# Side-chain choices for a minibinder against an SMI1/KNR4 family protein

The target is an SMI1/KNR4 family protein from the Yersinia pseudotuberculosis complex.

Target sequence: MRNIVDDLSRVGKILGYMIHPKFTGHVEQHDFGRGIGAVQPDFGDQYLEFVSLMDGFIIDGYSVYGLSNYDEVHNELFEYNDEQTNILREAPELVVDEINYLIFIGSTGTDSFVYDVRTHKWEVRDRIAIDEAYESFDSLVEFLAAQLARIKADNDL

Starting binder sequence: RRHARIKERFMREIATLPDDRADRAMRVLIRLFEAVAAETDDEELRAGLRDLQRRYAAFRRRVERQ

In silico complex, binder last:
Amino acid sequence: MRNIVDDLSRVGKILGYMIHPKFTGHVEQHDFGRGIGAVQPDFGDQYLEFVSLMDGFIIDGYSVYGLSNYDEVHNELFEYNDEQTNILREAPELVVDEINYLIFIGSTGTDSFVYDVRTHKWEVRDRIAIDEAYESFDSLVEFLAAQLARIKADNDL
Amino acid sequence: RRHARIKERFMREIATLPDDRADRAMRVLIRLFEAVAAETDDEELRAGLRDLQRRYAAFRRRVERQ
């Protein structure tokens, strides 16, 4: 984890993005507003390790949510997932079964970054067609390494 | 591409609803497309948004004639 975060920080600074500090606050139990359940140890262990080193990031349109809000950017993990739940309550006819098992952890323009509690996979999905994964990774470290590789490629680094 | 597939799936499901539920679901679907379109240059997505807006306008005209 630390090596990937150090590389993200380096690349983010080169590209002129603000690097978030480590998260030092208290994390409360949260069911993500969709009844996913507050206890997801595989998610929690990996995600909390990440935010303890860097509290989310926005680099070149790649966003991973943290546990704090920075510079009026409202990409906080629990707030974002609660807002997605509110949208689905408004139009339950647009709910696909898969969304009940997804923790939203970030995005790019057209893509959503998610954790699937059924498979324990970290995934890239379409933000609209959330029912299928484009990519699937076994760990948050592998997921972040793949996104960093794209950021580097997009910027000739 | 995948957004075009699921858009048409949602529109088929909406077509089975009472008008008040269909209106609400179409407005939410349009807001979803608008939110994503604001973050990308994807022309296929923007074309999908324009199609939804046209279909919603036609729906509103039909409902208002009743």

Every structure and outcome here is a computed prediction, and none has been measured.

## Helix 2 and the loop that follows it

What happens when the starting binder, our first baseline, takes H3F in helix 1, L32R in helix 2 and R65G in helix 3? The variant ranks lower and is dropped. Binder H3 and L32 both rest against target I128, while R65 has no regular partner; afterwards, the model cannot place the binder reliably. A charge beside hydrophobic I128 may be costly, but this round cannot separate the three substitutions.

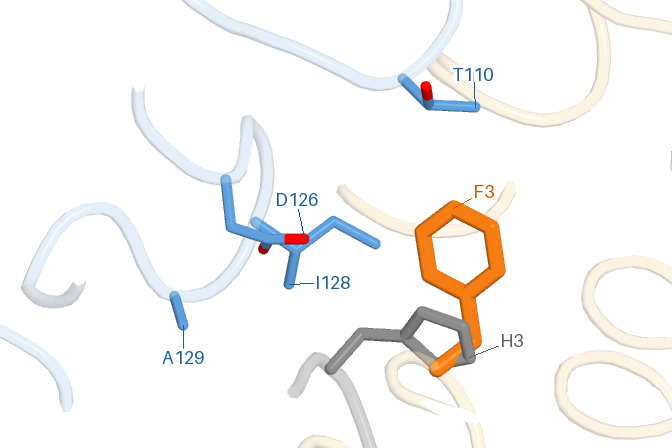
H3F, with the old side chain in gray, the new one in orange, and target T110, D126, I128 and A129 in blue. Here and below, any dashes link polar atoms that lie close in one sampled model; the text follows the consensus of the predictions, so the two can differ.

Does T40S, in the binder loop after helix 2, make a difference? Computed binding stays about level, and the baseline keeps T40. Threonine sits against target T110, whereas serine, a methyl group smaller, only grazes it. The salt bridge from binder E39 to target R127 also disappears, at little apparent cost.

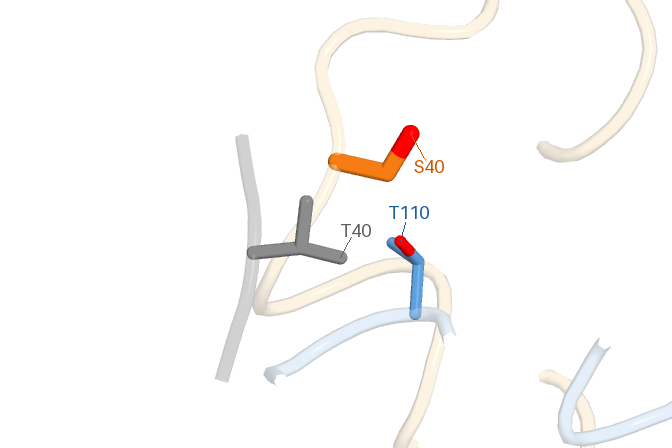
T40S beside target T110.

How does helix 2 take to V36Y? The substitution is predicted to be very harmful. Binder V36 nestles among target T110, R127 and I128, and with tyrosine no dependable complex emerges. The ring is probably too bulky for this space.

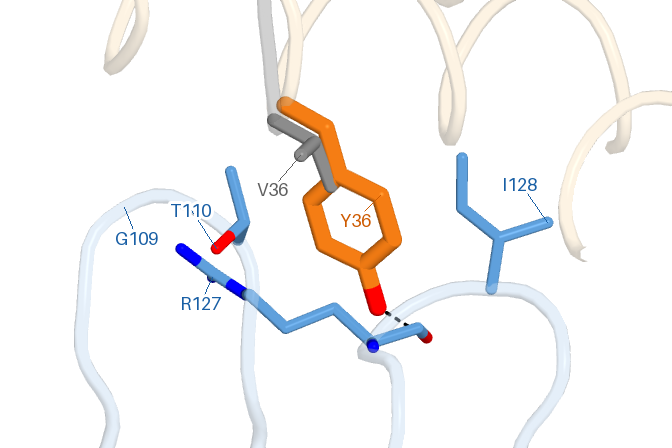
V36Y with target G109, T110, R127 and I128.

What about a charge at the same position, V36K? It is predicted to be harmless but no improvement, so V36 stays. Lysine keeps contact with target T110 and I128 and forms a salt bridge with target D126, although binder H3 and I6 lose touch with I128. Its slender, flexible chain may fit while the new charge pair offsets the losses.

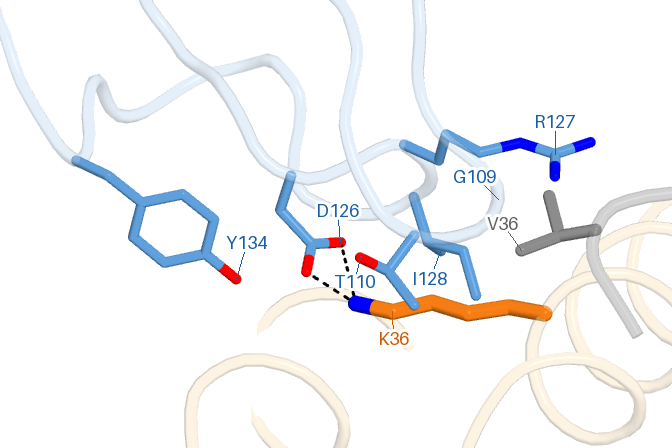
V36K among target T110, D126, R127 and I128.

## The start of helix 1 and the end of helix 2

What does reversing a charge in helix 1 with R2D do? Computed binding goes down. Binder R2 lies against target E132 and Y134 and makes a salt bridge with E132; the aspartate variant has no well-defined placement. Repulsion from this acidic patch is a likely cause.

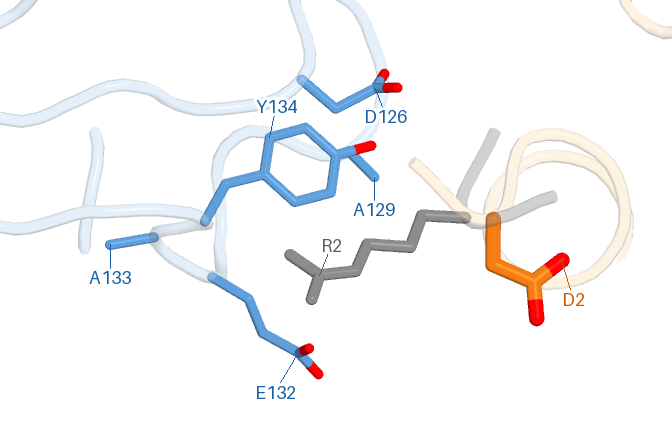
R2D, overlaid on the baseline's pose, near target D126, E132 and Y134.

How does V36L, which adds one carbon in helix 2, compare with the baseline? This design is less likely to bind, by the model. Valine's fit against target T110, R127 and I128 gives way to an uncertain arrangement. Since the longer lysine is tolerated, the trouble may be leucine's forked end more than its length.

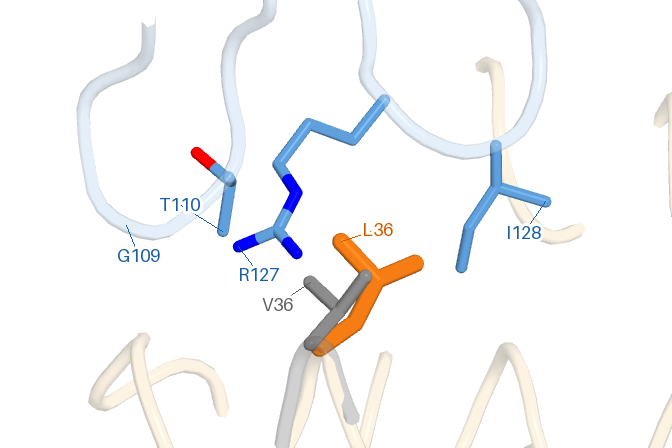
V36L, superimposed on the baseline's pose, with target T110, R127 and I128.

What if helix 1 carries a hydrophobic residue instead of a charge, as in R2I? It ranks far lower. Isoleucine cannot replace the salt bridge to target E132, and the model finds no trustworthy way to dock the variant. Together with R2D, this suggests that the site favors a long, positive side chain.

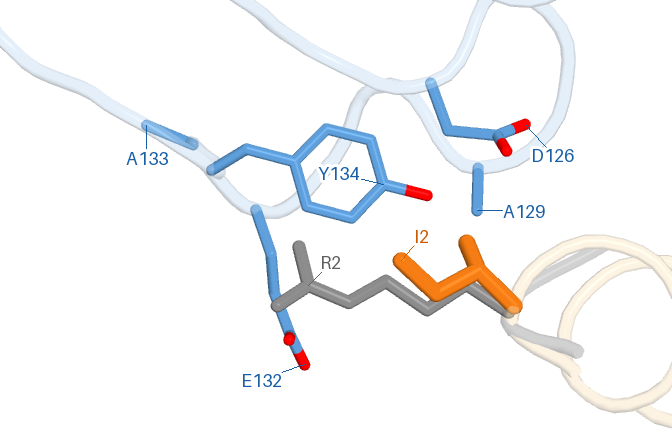
R2I, laid onto the baseline's pose, near target D126, E132 and Y134.

## Along helix 2 and its neighbors

Back in the loop, what comes of T40V? It is predicted to boost binding greatly and becomes the new baseline. Valine replaces threonine's hydroxyl with a methyl and touches target G109 as well as T110, plausibly giving a better nonpolar fit. Binder R2 also trades its salt bridge with target E132 for bridges with target D111 and D126 and a hydrogen bond to the T110 backbone, which may contribute.

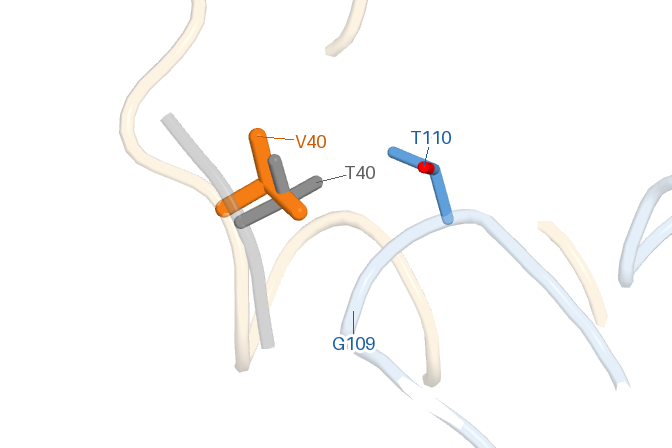
T40V beside target G109 and T110.

With V40 in place, how does R24V in helix 2 fare? The design ranks lower, so the baseline is unchanged. Binder R24 donates a hydrogen bond to the backbone of target E90, while valine can only lean against that residue. Binder R2 also gives up its new partners and returns to target E132. Either loss could matter.

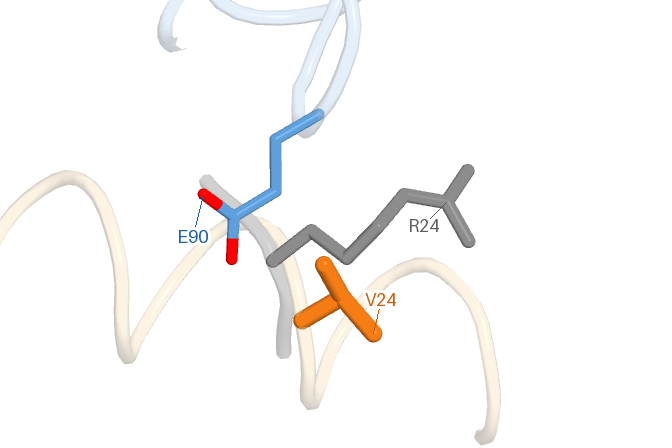
R24V next to target E90.

What is the effect of A35D, farther along helix 2? Computed binding falls sharply, and the variant is set aside. Alanine and aspartate both merely brush target R127, so local contacts do not explain the drop. Binder R2 again leaves target T110, D111 and D126 for E132, a possible indirect cause.

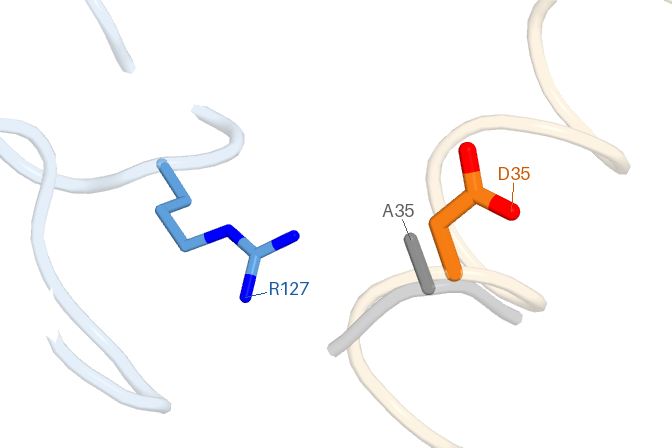
A35D near target R127.

What happens when R24V and A35D come together with H3Y in helix 1? The combination ranks higher, and all three enter the baseline. Binder H3, which by now touches target T110 and hydrogen-bonds to target D126, gives way to a tyrosine lying against target I128. Binder V24 meets target E90, D35 still only skims target R127, and binder R21 gains a hydrogen bond to the E90 backbone.

This time binder R2 keeps its partners. Tyrosine may compensate for two substitutions that each rank lower alone, but H3Y is never tested separately, so the gain belongs to the set.

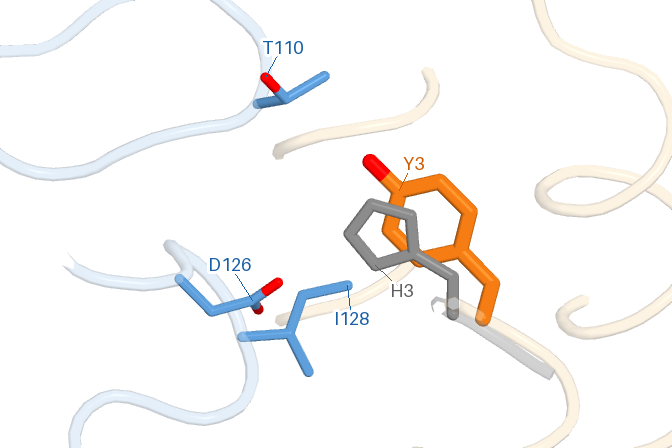
H3Y with target T110, D126 and I128.

How does this baseline respond to L17F in the loop after helix 1, plus R31E and F33I in helix 2? By the model, it becomes much less likely to bind. Binder L17, R31 and F33 contact target E93, I87 and I128, respectively, whereas the variant's position is unresolved. Losing the ring beside I128 or adding an acid to face an acidic target could hurt, though neither effect is isolated.

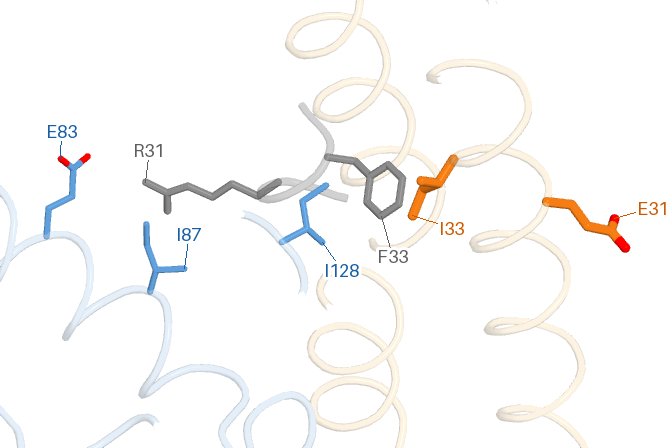
R31E and F33I, overlaid on the baseline's pose, with target E83, I87 and I128.

## The face of helix 1

Where does Y3F rank when joined by R27Q and D35A in helix 2? It ranks below the baseline. Binder F3 keeps tyrosine's contact with target I128 and adds target T110. Position 27 has no consistent partner either way, and position 35 remains at the fringe of target R127. Binder R31 leaves target I87 for a salt bridge with target E90. These contacts offer no clear explanation.

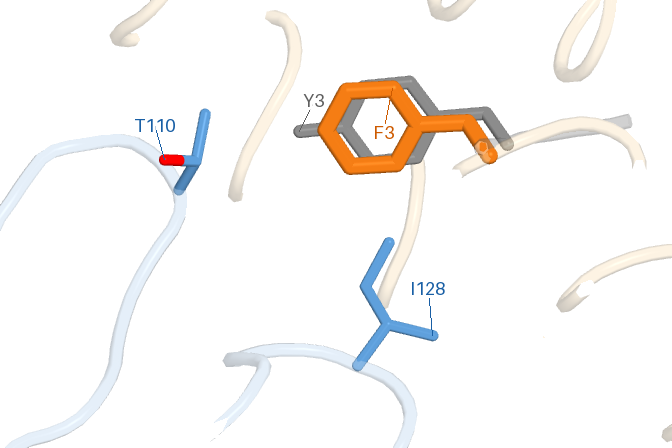
Y3F beside target T110 and I128.

What does the polar substitution I6Q bring to helix 1? It is predicted to diminish binding. Binder I6 covers target I128 and A129; glutamine keeps A129 and hydrogen-bonds to target D126 and E132, but both it and binder F10 lose I128. The new hydrogen bonds apparently do not repay the lost hydrophobic contact.

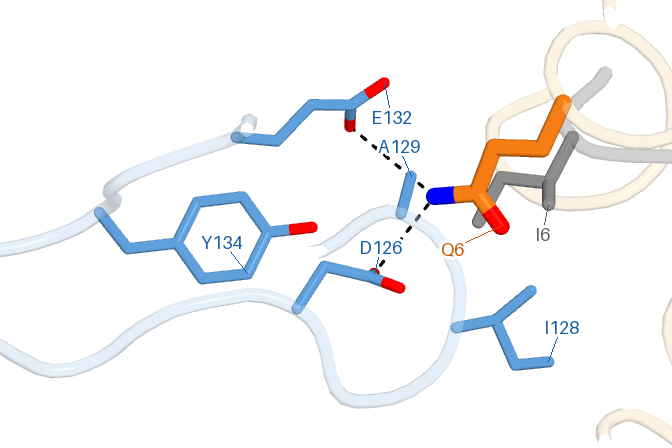
I6Q among target D126, I128, A129 and E132.

## The rim and center of the interface

Does D42I, in the loop after helix 2, matter? It is predicted to be helpful and joins the baseline. Binder D42 has no lasting target contact, and isoleucine only just reaches target T110, so direct packing explains little. Removing a negative charge near an acidic target may help, as may a new hydrogen bond from binder R2 to target Y134, although that bond also appears in lower-ranked variants.

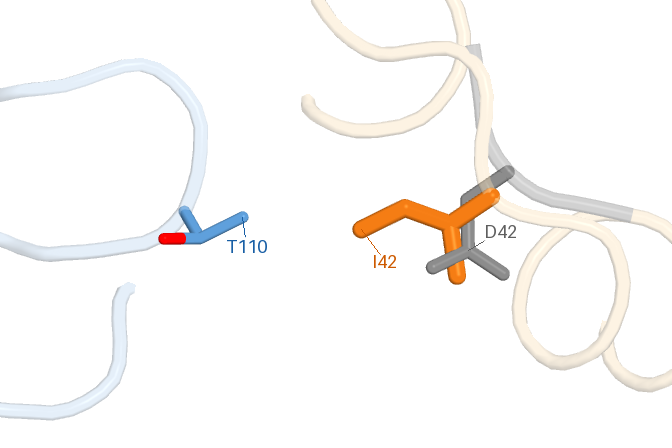
D42I near target T110.

What follows from F33R in helix 2? Computed binding drops steeply. Binder F33 presses on target I128, and with arginine the model no longer settles on a bound arrangement. Burying a charge against this hydrophobic residue is probably unfavorable.

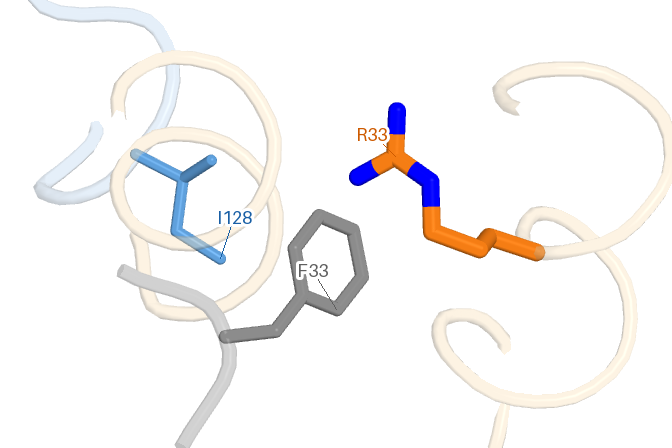
F33R, superimposed on the baseline's pose, beside target I128.

And a smaller side chain in helix 2, V36A? This variant ranks far lower. Valine contacts target R127 and I128, while alanine reaches only I128, presumably leaving a gap. Across its variants, position 36 seems to need enough bulk to fill the space, in a shape that avoids crowding.

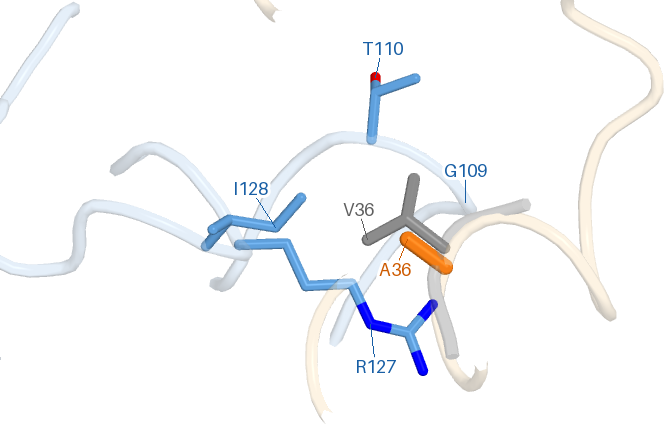
V36A with target G109, T110, R127 and I128.

What do R2F and I6W in helix 1 do alongside V40H in the loop? Together they are predicted to be very harmful, and the baseline stands. Binder F2 hardly reaches target E132 and forfeits arginine's bonds to target T110, D111, D126 and Y134. Binder W6 loses target I128 and lies against target V96, A129 and D131, while H40 retains target G109 and T110. Binder R5 and R9 also lose salt bridges to E132. The lost charge pairs are a plausible cause, but no single substitution can be blamed.

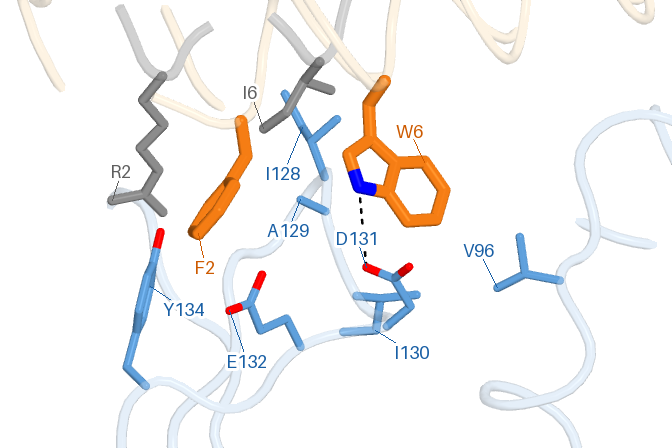
I6W and R2F with target V96, I128, A129, D131, E132 and Y134.

## The whole interface

The best design carries H3Y, R24V, A35D, T40V and D42I. It ranks far higher than the start, and its interface is predicted with confidence.

Final binder sequence: RRYARIKERFMREIATLPDDRADVAMRVLIRLFEDVAAEVDIEELRAGLRDLQRRYAAFRRRVERQ

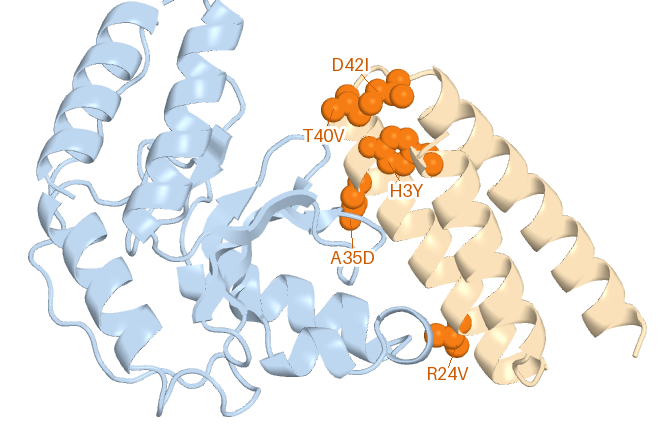
The final complex, with the target in pale blue, the binder in pale orange and side chains that differ from the start as orange spheres.

The predictions favor a hydrophobic cover over target I128, supplied by binder Y3, I6, F10, L32, F33 and V36. A second nonpolar group, binder F10, I14, A25 and V28, surrounds target L94, although these rounds do not test it. In the binder loop, valine is preferred at position 40, against target G109 and T110, and isoleucine outranks aspartate at 42.

Around this center, the model favors complementary charges. Binder R2 pairs with target D111 and D126, R5 and R9 with the target's D131–E132 patch, R21 with target E93, and E39 with target R127. Binder V24 and D35 are supported only as a set with Y3.

The predictions argue against an acidic or hydrophobic residue at binder position 2, glutamine at 6 and arginine at 33. At position 36 they favor valine and tolerate lysine, but disfavor alanine, leucine and tyrosine.